The target is a DUF1997 domain-containing protein from Cyanobacteriota, possibly a single domain of it: MYLKFRASQSVSLSVDTPTGQLQHYLRQPQRLVYALTDPTRVEFLGGDRFRLKMRPLNFLMVSLQPTVDLAVQATSEGCLQLRSLGCDIRGVDYINRRFHLELKGYLRPQATATGTDLIGVADLEVGVDIPSPLDFTPRPILEATGNSLLKSVLLTIKQRLMQHLVADYQRWLTEVEVNHTEDWLVSVPASSV

The starting binder is a nanobody of 125 residues: QVQLQESGGGLVQAGGSLRLSCAASGRTDGLIVMGWFRKAPGKEREFVAAIILDTGSIYYADSVKGRFAFSRDNAKNTVYLQMNSLKPEDTAVYYCVAIELVVGEIDQPSVKIYWGQGTQVTVSS

The two are predicted to dock like this:
């Protein structure tokens, strides 16, 4: 039985910061990917491409290990754009032959009276061939389960974005400040003691 | 962990009624589906009825539509199966089922299926 699952999530996160500064930070797709994921499970493929190796996951009675290739781009205005390029499944060969995963999303800054809002949307679609033992479960139940699984994936991503992006942004601001301070220290003569 | 406690099985004459109950306890806030399956001697296990908890949508096997009524009590995490107009063909062990969505890390979402111990329903002719 071939099934399609879908989920969509949106985010709005207020950041007390000048919009231009946040825009500059967001133009670092490589930094953001590593800040928002487990770095031991991400491989940089060159250019704008990344490979995310997921741990084995269980869907009903089937164990799958997805590897997803992603393109992550930033516009000059700091809009991040994400799309999946492909997904490979280890564990069950017949599932891998008909498996489809499409992830699309964006995250953009929008100036407000008090700072900047980060506004984003992500859409996830999965198509998969469900083996016959699961045919005891009616199609609507399988679809609700699969859609809920995809929704939980997107909610987990959203939670990590809200918890980790601001922290990494603050760290980036400190790195810029430290580099400026080091430039001033280099100009101080050692004999002035 | 989710624990399922079933009750309400027994012996009944054809045309009679029984009401099955299944109470879920433990880590119940991740449950997305609850329902009933049955296993008769010499037959494969088959779907009877289920609810999708977030929408309240209820589904029945064709063999029980119009005779069985599924309901729930949200306050008690309990589902019920009212079985009316029982036939000898309804004789089976009835199992409560729950499906939990497990969310912990971005790279390891999963679902888990929990089965009750089963309750015998016997319909005499």
């Amino acid at each position: 039985m071939y099934l399609k699952f879908r989920a969509s999530q949106s985010v709005s996160l207020s950041v007390d910061t000048p919009t231009g500064q946040l825009q500059h930070y967001l133009r670092q797709p490589q930094r953001l990917v590593y800040a928002l994921t487990d770095p031991t499970r991400v491989e940089f493929l060159g250019g704008d491409r990344f490979r995310l190796k997921m741990r084995p996951l269980n869907f009903l009675m089937v164990s799958l290990q997805p590897t997803v290739d992603l393109a992550v781009q930033a516009t000059s205005e700091g809009c991040l754009q994400l799309r999946s390029l492909g997904c490979d499944i280890r564990g069950v060969d017949y599932i891998n032959r008909r498996f489809h995963l499409e992830l699309k999303g964006y995250l953009r800054p929008q100036a407000t009276a008090t700072g900047t809002d980060l506004i984003g949307v992500a859409d996830l679609e999965v198509g998969v061939d469900i083996p016959s033992p699961l045919d005891f479960t009616p199609r609507p139940i399988l679809e609700a389960t699969g859609n809920s699984l995809l929704k939980s994936v997107l909610l987990t991503i959203k939670q990590r974005l809200m918890q980790h992006l601001v922290a990494d942004y603050q760290r980036w601001l400190t790195e810029v400040e430290v580099n400026h301070t080091e430039d001033w220290l280099v100009s101080v003569p050692a004999s002035s003691v | 962990q989710v624990q399922l406690q079933e009750s309400g099985g027994g012996l009944v004459q054809a045309g009679g009624s029984l009401r099955l109950s299944c109470a879920a306890s433990g880590r119940t806030d991740g449950l997305i589906v609850m329902g009933w399956f049955r296993k008769a001697p010499g037959k494969e296990r088959e779907f009877v009825a289920a609810i999708i908890l977030d929408t309240g949508s209820i589904y029945y096997a064709d063999s029980v539509k119009g005779r069985f009524a599924f309901s729930r009590d949200n306050a008690k995490n309990t589902v019920y199966l009212q079985m009316n107009s029982l036939k000898p063909e309804d004789t089976a062990v009835y199992y409560c089922v729950a499906i939990e969505l497990v969310v912990g890390e971005i790279d390891q979402p999963s679902v888990k299926i929990y089965w009750g111990q089963g309750t015998q329903v016997t319909v005499s002719s």

The site combines a helical stretch of the target, from Pro140 to Thr156, with the loop before it and a strand around Asn58. The nanobody meets the helix with all three CDRs, the loop with its framework, and the strand with CDR3. Numbering is sequential along each chain, not by an antibody scheme. All structures and outcomes here are computed, not measured.

## Round 1: Val111

Swapping Val111 to Tyr in CDR3 puts the design behind the start in the prediction. Valine lies against target Phe59, Leu60 and Thr145, with a backbone hydrogen bond to Asn58. The variant has no reliable pose, though the ring may be too bulky for this junction of strand and helix.

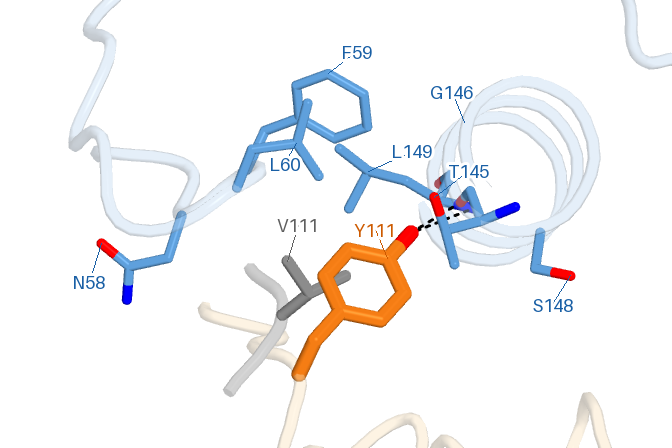
Val111 to Tyr near target Phe59, Leu60 and Thr145, with the old side chain gray, the new one orange and target residues blue. In every panel, a dashed line is a polar contact in that particular model; only those that persist from model to model count as bonds in the text.

## Round 2: Val111

Val111 to Gln comes out about level with the start. Glutamine trades valine's contacts for hydrogen bonds to the target backbone at Leu60 and Thr145 and a contact with Leu149, while binder Ser110 leaves target Asn58. Gains and losses seem to cancel, and valine stays.

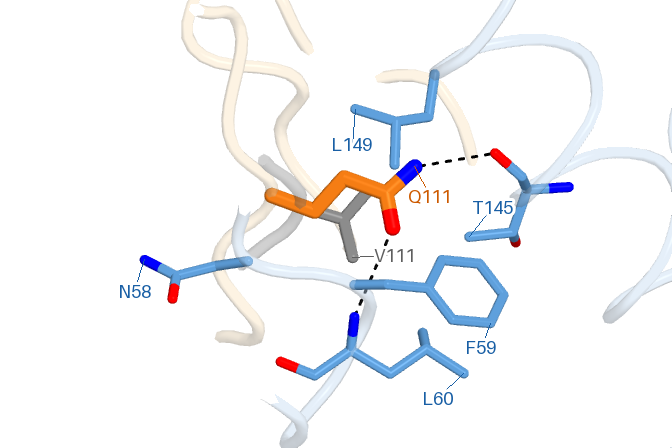
Val111 to Gln among target Asn58, Phe59, Leu60, Thr145 and Leu149.

## Round 3: Val33

With Val33 to Ile in CDR1, the design is more likely to bind, by the model, and becomes the current lead. The side chain shifts from target Ile141 to Thr145, which binder Ile32 gives up, and binder Val111 gains target Leu149. The extra carbon probably fills space along the helix.

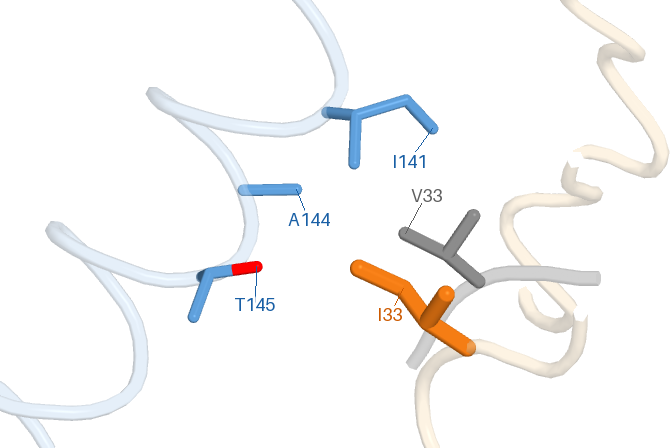
Val33 to Ile beside target Ile141, Ala144 and Thr145.

## Round 4: Ile32 and Ile99

Ile32 to Asn with Ile99 to Leu falls far behind the current lead in the prediction. Both isoleucines only graze the target, whereas Asn32 hydrogen bonds to target Ser148 and Leu99 rests against Thr145. These added contacts do not explain the loss, and neither swap can be singled out.

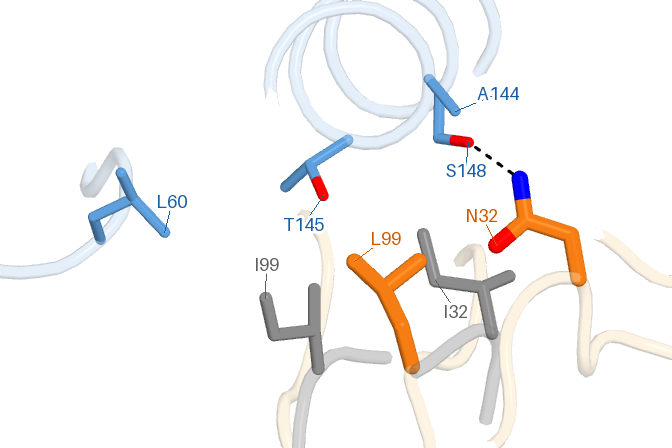
Ile32 to Asn and Ile99 to Leu near target Leu60, Ala144, Thr145 and Ser148.

## Round 5: Leu101 and Ser110

Pairing Leu101 to Lys with Ser110 to Ile in CDR3 makes binding far less likely, by the model. In the current lead, Leu101 covers target Ser148 and Ser152, and Ser110 makes a backbone hydrogen bond to Ser152. The variant cannot be placed with confidence. A long, charged lysine may suit this uncharged patch poorly, but either swap could be responsible.

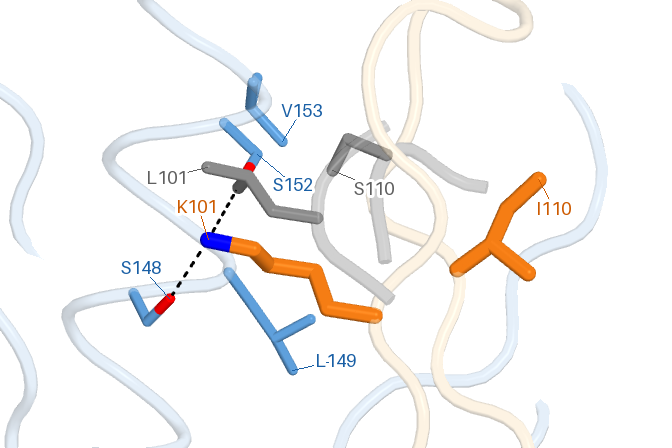
Leu101 to Lys and Ser110 to Ile near target Ser148, Leu149, Ser152 and Val153.

## Round 6: Ser110

Ser110 to Ile alone also comes out behind in the prediction. The backbone hydrogen bond to target Ser152 survives, so the contacts offer no explanation, though a branched side chain might constrain the loop. The loss is smaller than in round 5, suggesting that lysine added a cost there.

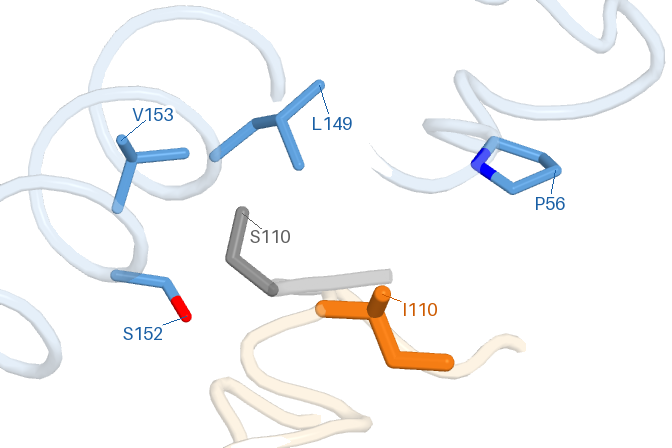
Ser110 to Ile near target Pro56, Leu149, Ser152 and Val153.

## Round 7: Asp107

The prediction is essentially unchanged by Asp107 to Asn, and the swap is not kept. Aspartate forms a salt bridge with target Arg55 in the starting design but only brushes it in the current lead. Asparagine lies against that arginine, and binder Ile33 picks up target Ile141. The negative charge appears dispensable.

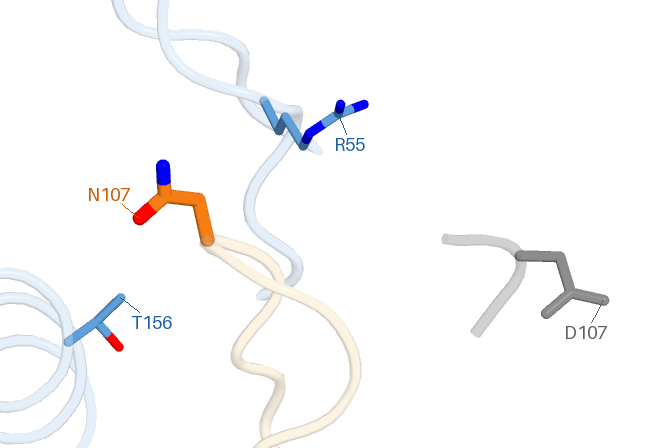
Asp107 to Asn near target Arg55 and Thr156, with the old binder laid onto the new pose.

## Round 8: Leu101 and Asp107

Leu101 to Asn together with Asp107 to Gly comes out ahead in the prediction, and both enter the current lead. Where leucine only covered target Ser148 and Ser152, asparagine hydrogen bonds to both and to the Ser148 backbone. Position 107 goes from grazing target Arg55 to grazing Thr156.

Elsewhere, binder Ile33 gains target Ile141, Ile99 closes on target Leu60, and Val111 adds a backbone hydrogen bond to that leucine. A short amide suits serine hydroxyls, but glycine may also let CDR3 settle, so the credit cannot be divided.

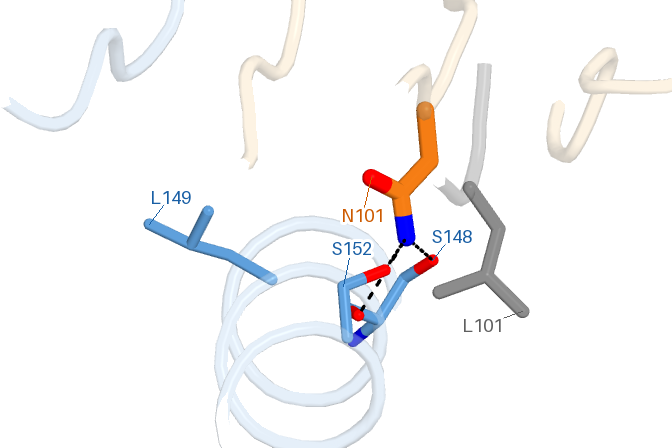
Leu101 to Asn beside target Ser148, Leu149 and Ser152.

## Round 9: Tyr59

Tyr59 to Phe in CDR2 ties with the current lead in the prediction, and tyrosine is retained. Either ring sits against target Pro140 and Ile141, so the hydroxyl seems to add little.

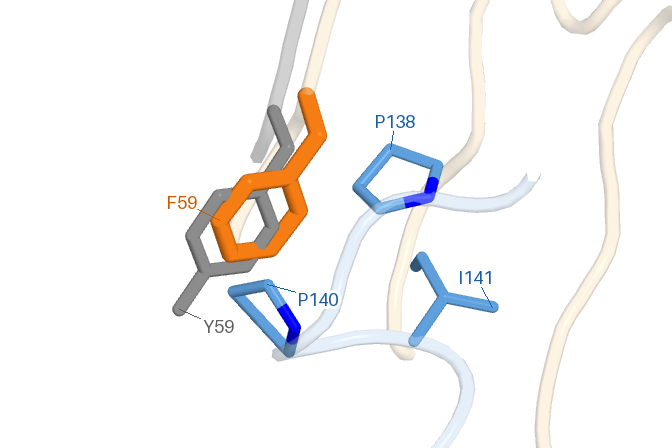
Binder Tyr59 to Phe beside target Pro138, Pro140 and Ile141.

## Round 10: Ile33 and Ile52

A design with Ile33 to Phe and Ile52 to Leu is much less likely to bind, by the model. Position 33 still meets target Ile141, and position 52 still meets Ile141 and Ala144. Binder Ile32, Phe47 and Val111 even gain contacts. The altered shapes may fit the helix poorly, but the contacts show neither why nor which swap matters.

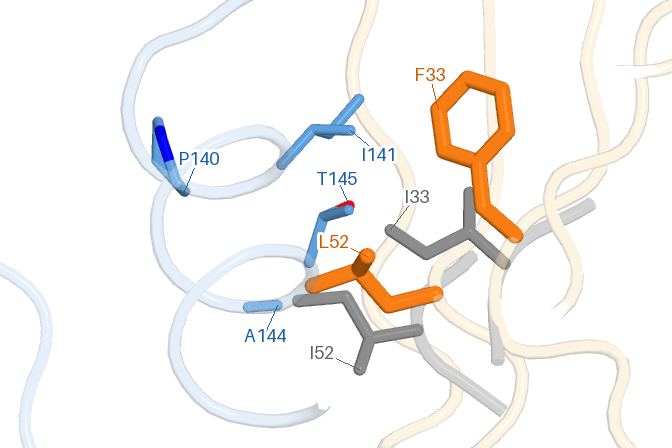
Ile33 to Phe and Ile52 to Leu near target Pro140, Ile141, Ala144 and Thr145.

## Round 11: Ile52

Ile52 to Tyr, in CDR2, lands far behind in the prediction. Tyrosine keeps target Ala144 and hydrogen bonds to the Pro140 backbone, but loses Ile141. Binder Phe37 and Phe47 gain contacts, while Asn101 sits less snugly against target Ser148. The ring may shift the nanobody along the helix, and with round 10 this suggests that isoleucine's particular shape matters here.

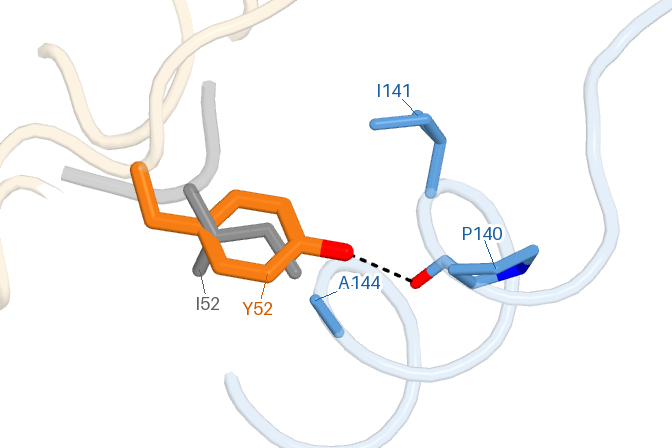
Ile52 to Tyr beside target Pro140, Ile141 and Ala144.

## Round 12: Ile32 and Ser110

By the model, Ile32 to Tyr plus Ser110 to Pro leaves binding much less likely. In the current lead, Ile32 touches target Ser148, and Ser110 lies against Asn58 and hydrogen bonds to it. No dependable pose emerges for the variant. Proline removes a hydroxyl and stiffens the backbone, while tyrosine adds bulk, and either could be at fault.

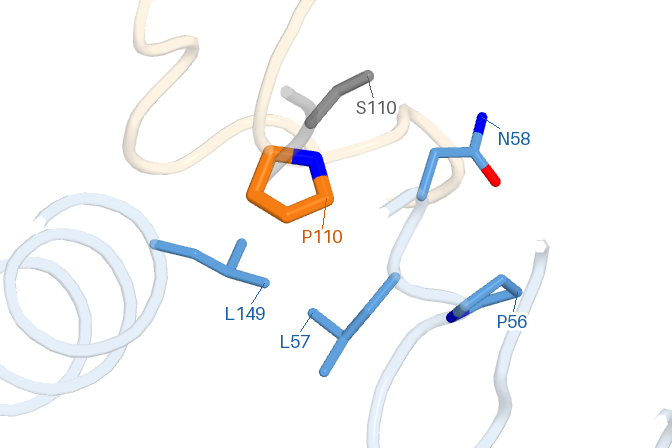
Ser110 to Pro near target Pro56, Leu57, Asn58 and Leu149.

## Round 13: Met34

Met34 to Arg makes no real difference to the prediction and is dropped. Neither side chain keeps contact with the target. This position usually points into the nanobody core, so the tie is no assurance that a charge there is harmless to folding.

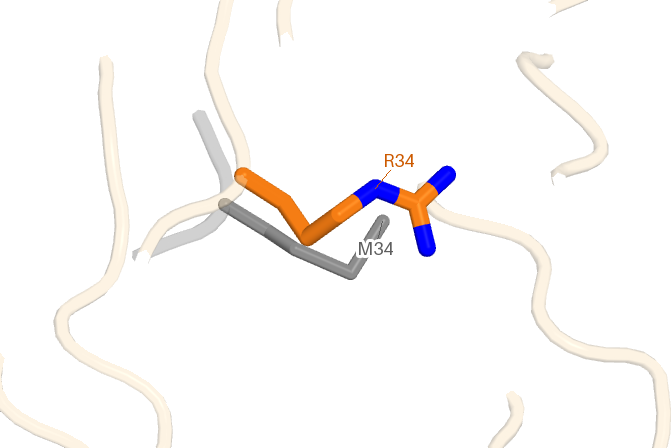
Met34 to Arg, with no target residue close enough to draw.

## Round 14: Ile99 and Ile113

Combining Ile99 to Ser with Ile113 to Val sends the design far behind in the prediction. Both isoleucines press against target Leu60, whereas Ser99 only skims Thr145 and Val113 hardly reaches Leu60. Binder Val111 loses its backbone hydrogen bond to Leu60, and Pro109 leaves target Ser152. Uncovering the leucine probably loosens CDR3, though the swaps are not tested separately.

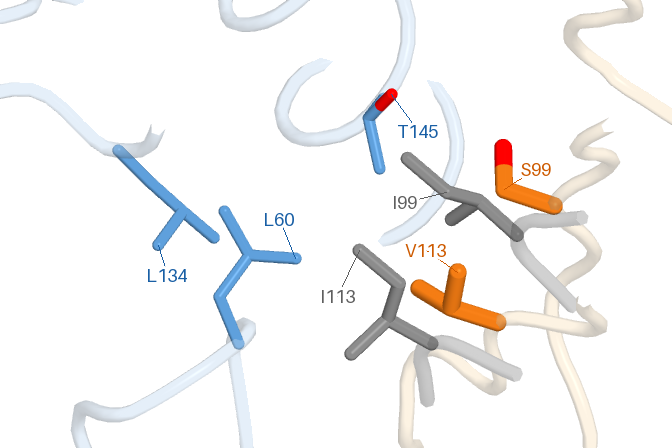
Ile99 to Ser and Ile113 to Val near target Leu60, Leu134 and Thr145.

## Round 15: Lys112

Lys112 to Tyr moves the design ahead in the prediction and is kept. Lysine makes only glancing contact with target Leu60, while tyrosine rests against Asn58. Binder Ser110 gains a hydrogen bond to the Asn58 backbone, and Ile113 reaches target Leu134. The flat ring plausibly steadies CDR3 along the strand.

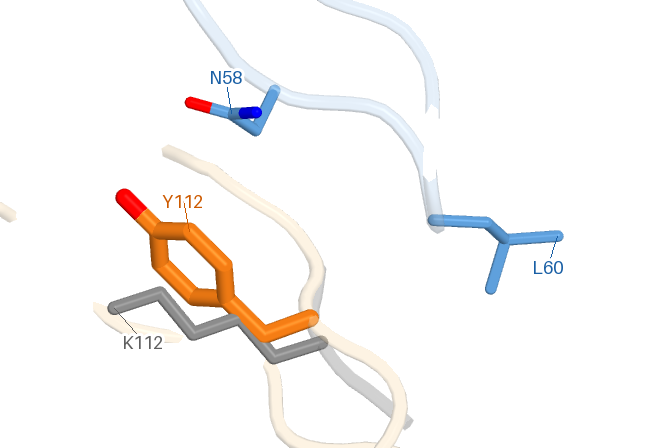
Lys112 to Tyr beside target Asn58 and Leu60.

## What the target wants

The best design carries Val33 to Ile, Leu101 to Asn, Asp107 to Gly and Lys112 to Tyr. It comes out far ahead of the start in the prediction, with a confidently modelled interface.

Its sequence is: QVQLQESGGGLVQAGGSLRLSCAASGRTDGLIIMGWFRKAPGKEREFVAAIILDTGSIYYADSVKGRFAFSRDNAKNTVYLQMNSLKPEDTAVYYCVAIENVVGEIGQPSVYIYWGQGTQVTVSS

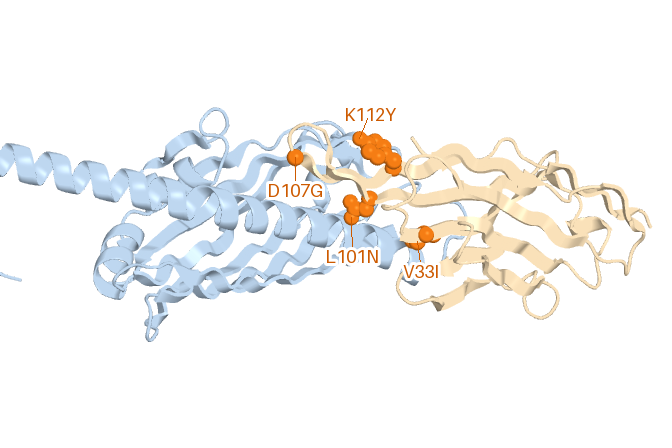
The final complex, with the target pale blue, the binder pale orange and side chains that differ from the start as orange spheres.

Around target Ile141 and Ala144, the predictions favor isoleucine at binder positions 33 and 52, with either tyrosine or phenylalanine at 59. Framework Phe37 and Phe47, never varied, cover the neighboring target loop. Opposite target Ser148 and Ser152, they favor Asn101, a short hydrogen-bonding side chain, tested only alongside Gly107.

Along the target strand, they favor a small serine at binder position 110, valine or glutamine at 111 and tyrosine at 112. Val111 pairs its backbone with target Asn58 and Leu60, while binder Ile99 and Ile113 give Leu60 hydrophobic cover. A salt bridge to target Arg55 appears unnecessary.

The predictions argue against tyrosine at binder positions 52 and 111 and isoleucine at 110. On the weaker evidence of paired swaps, they also discourage Phe33, Leu52, Lys101, Pro110 and replacing the isoleucines at 32, 99 and 113. A new hydrogen bond is not enough on its own, and seems to help only when the surrounding hydrophobic fit is preserved.